The target is a helix-turn-helix transcriptional regulator from Actinomycetota, possibly a single domain of it.

Target sequence: MNTRVVYEVRRGGDMGAAVAAARRDRGLTQAELAEQLGIDRGYLAAIETGRTNRLIEHLLRALRRLGADVTVTWPAAPSAGASRVDR

Starting nanobody, numbered sequentially along the chain: QVQLQESGGGLVQAGGSLRLSCAASGHTSSISAMGWFRQAPGKEREFVGAISRSGLRRSYADSVKDRFTISRDNAKNTVYLEMNNLKPEDTAVYYCAATLSTSIEWELPSLYNYWGQGTQVTVSS

All structures and binding outcomes here come from computation, and none has been measured experimentally.

## Step 1: Position 105

Mutating the binder's glutamate 105 to lysine leaves predicted binding about the same. In CDR3, Glu105 only grazes target Ser79, Ala82, Ser83 and Arg84, and the lysine makes no consistent contact. Neighboring binder Ile104 loses its backbone hydrogen bond and packing with target Arg84. Tolerance of a charge reversal suggests that this side chain contributes little. The starting design remains the parent sequence.

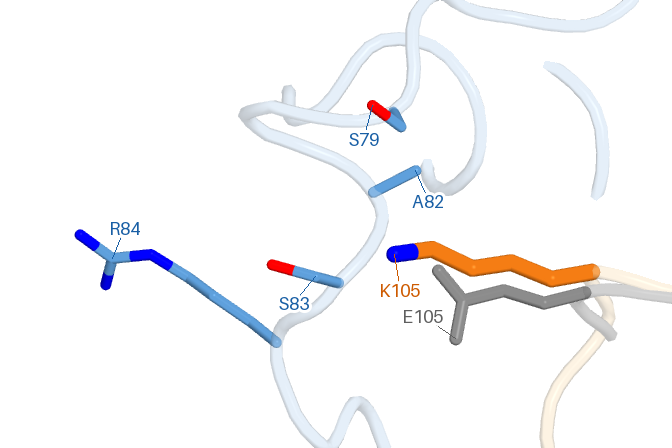
Glutamate 105 (gray) to lysine (orange), with target Ser79, Ala82, Ser83 and Arg84 in blue. The close-ups each come from a single predicted structure, whose polar contacts are dashed; the text counts only contacts that most of the models share.

## Step 2: Position 54

Changing serine 54 to leucine is predicted to impair binding severely. This CDR2 serine only brushes target Arg10, and the model cannot place the variant reliably on the target. So slight a contact does not explain the loss, although a larger, hydrophobic side chain might disturb the loop's shape. The parent sequence is kept.

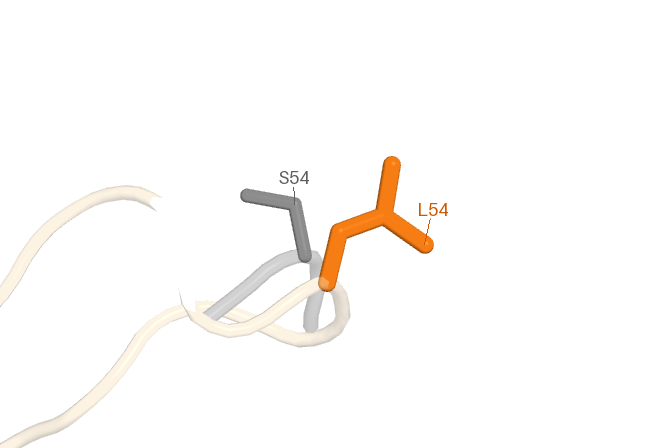
Serine 54 to leucine, overlaid on the parent's pose, with no target residue near enough to show.

## Step 3: Position 58

With arginine 58 mutated to lysine, the nanobody is predicted to bind far better. The CDR2 arginine forms a backbone hydrogen bond with target Val6, and rests against target Glu8 in a salt bridge. Lysine preserves these interactions and adds packing against Val6, so its slimmer tip may fit this target strand better while still pairing with the acid. Elsewhere, binder Glu107 settles against target Ser79, and binder Ile104 loses its hydrogen bond and packing with target Arg84. This variant becomes the parent sequence.

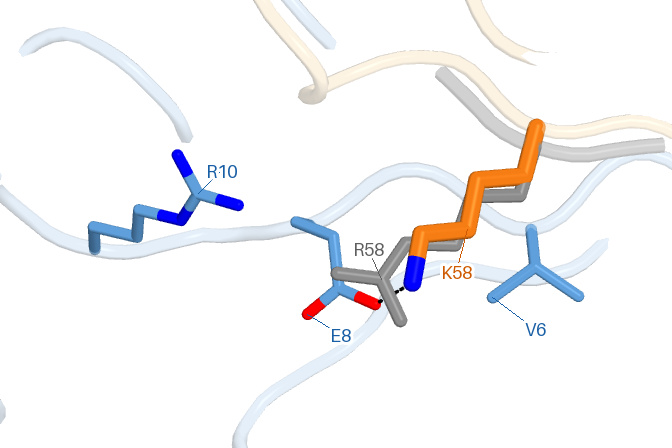
Arginine 58 to lysine, with target Val6, Glu8 and Arg10.

## Step 4: Position 56

Mutation of leucine 56 to aspartate gives a much poorer predicted binder. In CDR2, Leu56 nestles against target Tyr7, Glu8, Arg10 and Asp14, and its backbone hydrogen-bonds to that of Glu8. No dependable binding mode emerges for the variant. Aspartate probably sacrifices the nonpolar packing while bringing a negative charge close to two target acids. Leucine is retained.

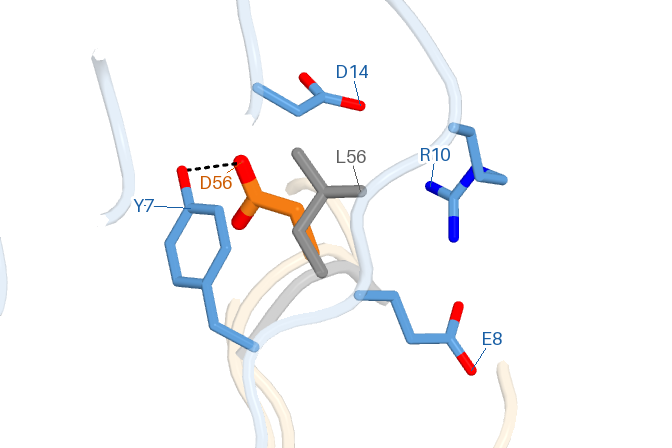
Leucine 56 to aspartate, with target Tyr7, Glu8, Arg10 and Asp14.

## Step 5: Position 57

Changing arginine 57 to phenylalanine makes the nanobody far less likely to bind, by the model. This CDR2 arginine lies along target Val5 and Tyr7 and forms a salt bridge with Asp25, in a target helix. The variant's placement is too uncertain for its contacts to be read. A rigid, uncharged ring presumably cannot replace a long side chain that offers both a nonpolar stem and a charged tip. The mutation is dropped.

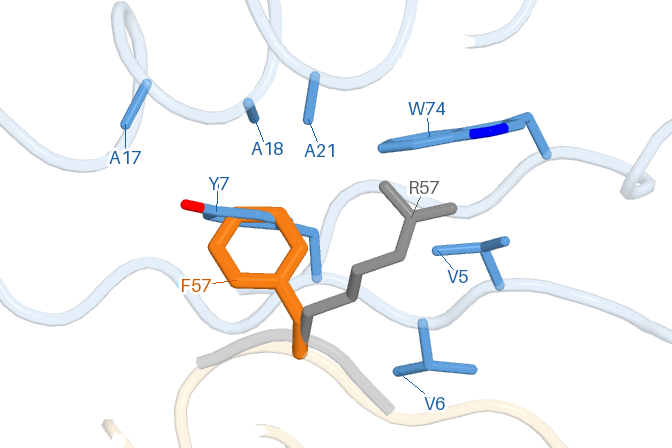
Arginine 57 to phenylalanine, overlaid on the parent's pose, with target residues including Val5, Tyr7, Ala21 and Trp74.

## Step 6: Position 55

The mutation of glycine 55 to lysine is predicted to diminish binding greatly. The CDR2 glycine sits at the fringe of target Glu8 and Arg10, and lysine keeps only a faint contact with Glu8. Meanwhile, binder Thr102 and Ile104 gain backbone hydrogen bonds to target Asp86 and Arg84, respectively, and Ile104 again leans on Arg84. These contacts do not account for the loss, but the loop may need a backbone conformation that glycine adopts most easily. The parent sequence stands.

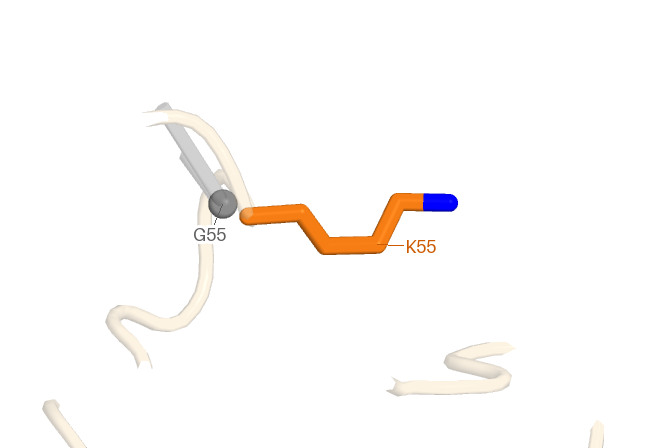
Glycine 55 to lysine, with no target residue close enough to be drawn.

## Step 7: Position 108

Mutating leucine 108 to isoleucine has no appreciable effect on predicted binding. The CDR3 leucine just reaches target Ser79, whereas isoleucine has no persistent partner, and binder Glu107 loses its packing against Ser79. These peripheral contacts appear to matter little. The mutation is not carried forward.

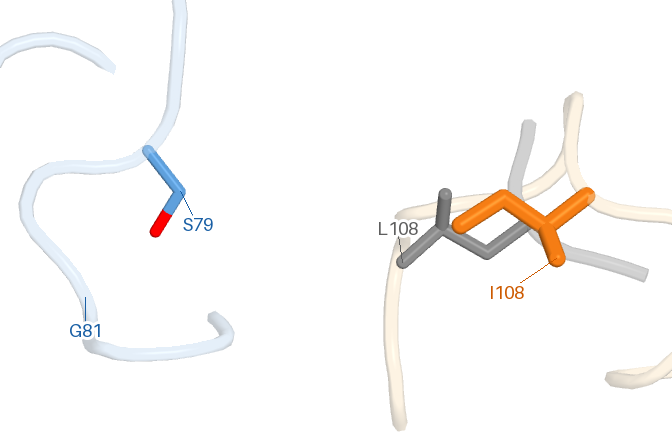
Leucine 108 to isoleucine, with target Ser79 and Gly81.

## Step 8: Position 57

With arginine 57 changed to methionine, the nanobody is predicted to bind much worse. Methionine still lies along target Val5 and Tyr7 and also reaches Ala21, but it cannot form the salt bridge with Asp25. Binder Ile104 now touches that aspartate, while binder Leu56 loses contact with target Asp14 and binder Lys58 loses its packing against target Val6. As with phenylalanine, nonpolar bulk seems a poor substitute for arginine's charged, hydrogen-bonding tip. Arginine stays.

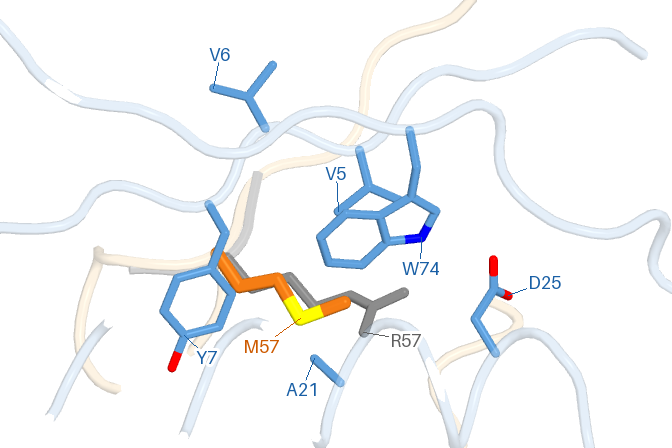
Arginine 57 to methionine, with target residues including Val5, Tyr7, Ala21 and Asp25.

## Step 9: Position 56

Changing leucine 56 to tyrosine is predicted to impair binding heavily. The model finds no convincing arrangement for this complex. The space that leucine fills among target Tyr7, Glu8, Arg10 and Asp14 may be too confined for a large, flat ring. Together with the aspartate result, this suggests that both size and nonpolar character matter. The parent sequence is unchanged.

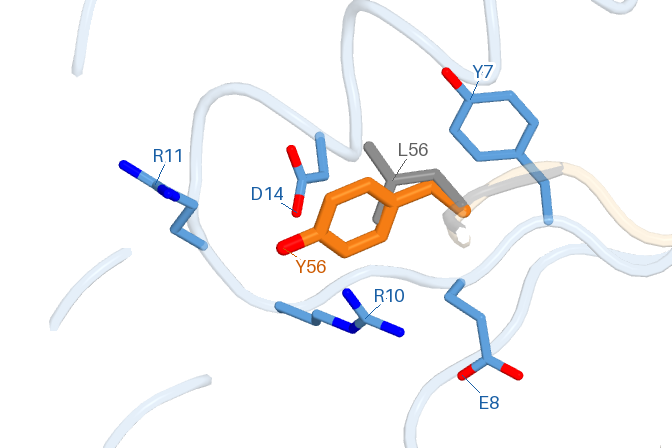
Leucine 56 to tyrosine, overlaid on the parent's pose, with target Tyr7, Glu8, Arg10, Arg11 and Asp14.

## Step 10: Position 57

Mutation of arginine 57 to lysine yields a far poorer predicted binder. Lysine keeps both the packing with target Val5 and Tyr7 and the salt bridge to Asp25, so positive charge alone is evidently insufficient. As with methionine, binder Leu56 parts from target Asp14, and binder Lys58 no longer presses against target Val6. Binder Glu107 also loses its hydrogen bond to target Ser79, although binder Ile104 gains contacts with target Asp25 and Arg84.

All three replacements lack arginine's reach and broad guanidinium group, which may hold the neighboring CDR2 residues in position. Arg57 is retained.

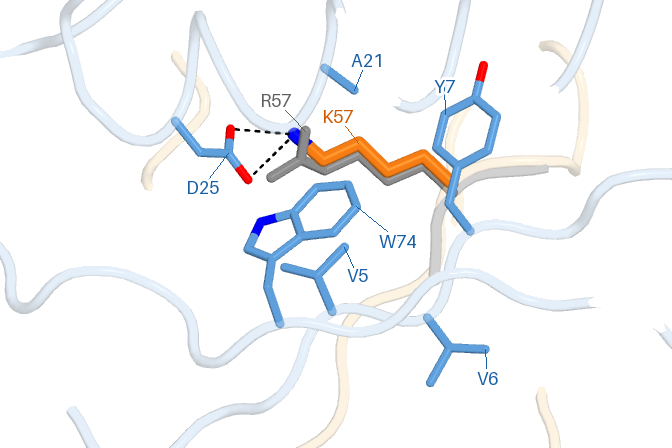
Arginine 57 to lysine, with target residues including Val5, Tyr7, Ala21 and Asp25.

## Step 11: Position 56

The leucine 56 to histidine variant is less likely to bind, by the model. Histidine preserves the packing with target Tyr7 and the backbone hydrogen bond to Glu8, and it forms a hydrogen bond with Asp14. However, it gives up leucine's packing against Glu8, Arg10 and Asp14. Binder Ile104 regains contact with target Arg84. The predicted loss is milder than with aspartate or tyrosine, but a polar bond apparently does not repay the loss of leucine's close fit. The mutation is discarded.

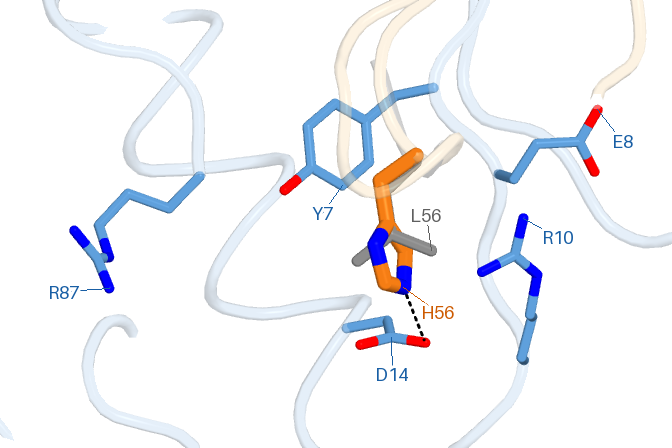
Leucine 56 to histidine, with target residues including Tyr7, Glu8, Arg10 and Asp14.

## Step 12: Position 59

Mutating serine 59 to phenylalanine is predicted to diminish binding sharply. This CDR2 serine makes only glancing contact with target Thr3, Arg4 and Val5, and the variant cannot be positioned with confidence. Its neighbors, binder Lys58 and Tyr60, both hydrogen-bond to the backbone of that target strand, so a bulky ring between them could obstruct the pairing. The parent sequence is kept.

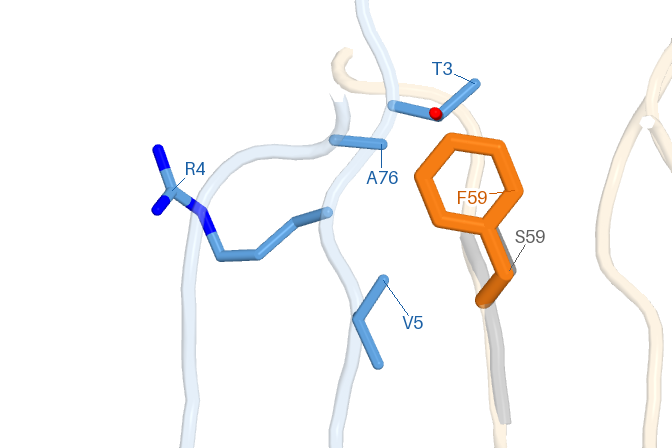
Serine 59 to phenylalanine, overlaid on the parent's pose, with target Thr3, Arg4, Val5 and Ala76.

## Step 13: Position 58

Changing lysine 58 to phenylalanine produces a much poorer predicted binder. Lysine hydrogen-bonds through its backbone to target Val6, lies against Val6 and Glu8, and forms a salt bridge with Glu8. The model offers no trustworthy complex for the variant. Arginine and lysine both supply a flexible stem and a positive charge, and phenylalanine probably suffers from having neither. Lys58 stays.

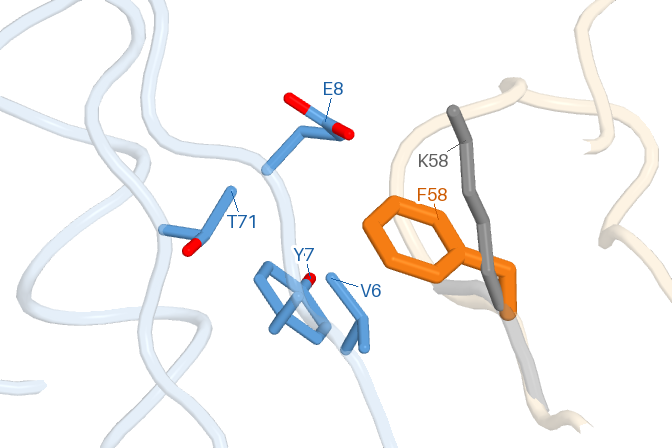
Lysine 58 to phenylalanine, overlaid on the parent's pose, with target Val6, Tyr7, Glu8 and Thr71.

## Step 14: Position 59

The mutation of serine 59 to glutamate is predicted to improve binding. Where serine only skims the target strand, glutamate rests against target Thr3 and hydrogen-bonds to it. Unlike phenylalanine, it is flexible and polar, which may let it reach the threonine without crowding the strand.

In CDR3, binder Thr102 gains a backbone hydrogen bond to target Asp86, Ile104 recovers its hydrogen bond and packing with target Arg84, and Glu107 loses its packing against target Ser79. The same CDR3 gains accompany the predicted loss in step 6, so the Thr3 contact is the likelier explanation. This variant becomes the parent sequence.

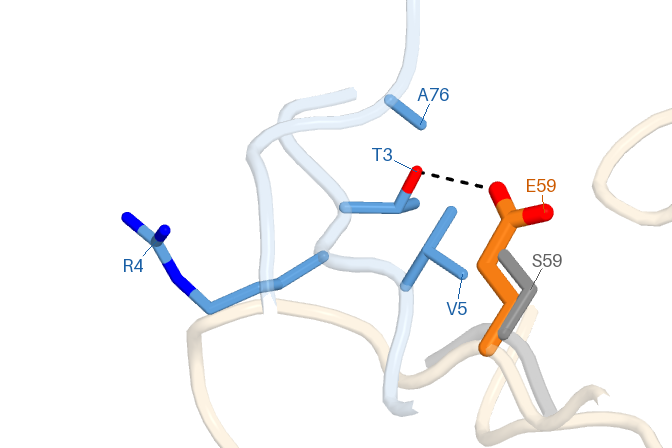
Serine 59 to glutamate, with target Thr3, Arg4, Val5 and Ala76.

## Step 15: Position 32

With serine 32 mutated to asparagine, predicted binding is essentially unchanged. Neither side chain at this CDR1 position engages the target consistently, which fits the neutral result of exchanging one small polar residue for another. Serine is retained.

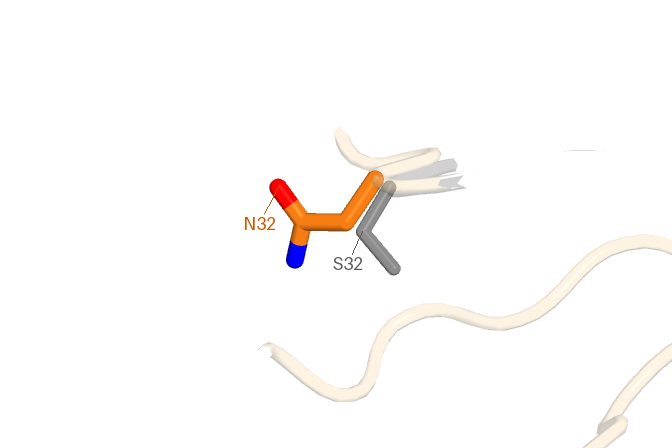
Serine 32 to asparagine, with no target residue within drawing range.

## Step 16: Position 107

Changing glutamate 107 to serine makes little difference to predicted binding. The CDR3 glutamate hydrogen-bonds to target Ser79, whereas the shorter serine only grazes Thr3 and Ser79. Binder Leu108 comes to rest against target Ser79, binder Thr102 loses its backbone bond to target Asp86, and binder Ile104 loses packing with target Val85 and Asp86. CDR3 thus seems able to rearrange along the target's C-terminal tail at little cost. The parent sequence is kept.

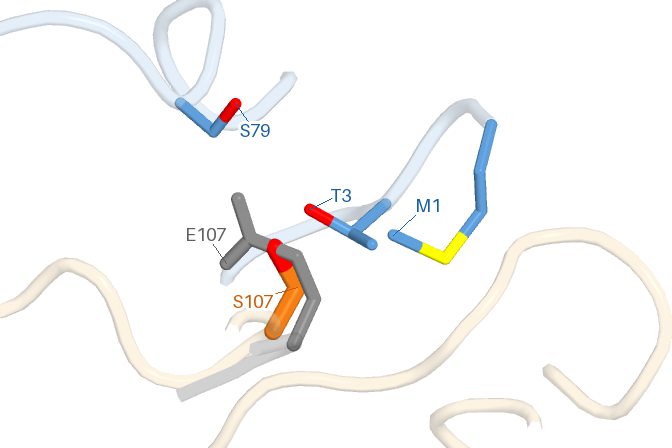
Glutamate 107 to serine, with target Met1, Thr3 and Ser79.

## Final design and target preferences

The best design is the variant from step 14, carrying arginine 58 to lysine and serine 59 to glutamate. It is predicted to bind far better than the starting nanobody, and its modelled interface is moderately confident.

Final sequence: QVQLQESGGGLVQAGGSLRLSCAASGHTSSISAMGWFRQAPGKEREFVGAISRSGLRKEYADSVKDRFTISRDNAKNTVYLEMNNLKPEDTAVYYCAATLSTSIEWELPSLYNYWGQGTQVTVSS

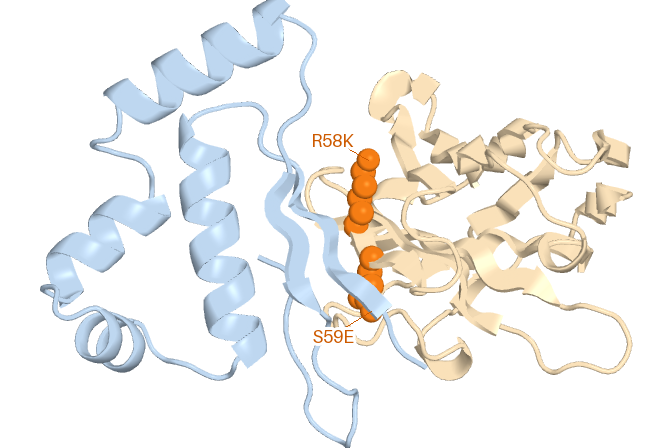
The final complex, with the target in pale blue, the binder in pale orange and the mutated side chains as orange spheres.

The predictions favor a binder that pairs CDR2 and the adjoining framework with the target's N-terminal strand. Binder Leu56, Lys58, Tyr60 and Asp62 form backbone hydrogen bonds with target Glu8, Val6, Arg4 and Asn2, respectively. The framework contacts, including binder Phe47 against target Thr3, are untested by mutation. CDR3 meets the target's tail, but its contacts vary, and the mutations at 105, 107 and 108 have little predicted effect.

Within CDR2, the model favors a medium-sized aliphatic leucine at 56, beside target Tyr7, and specifically arginine at 57, spanning target Val5 and Tyr7 to reach Asp25. Position 58 does best with a slim, positive lysine against target Val6 and Glu8, and position 59 with a flexible, polar glutamate that bonds to target Thr3. The predictions argue against enlarging binder Ser54 or Gly55, placing an acid at 56, exchanging Arg57 even for lysine, and introducing aromatic rings at positions 56 through 59.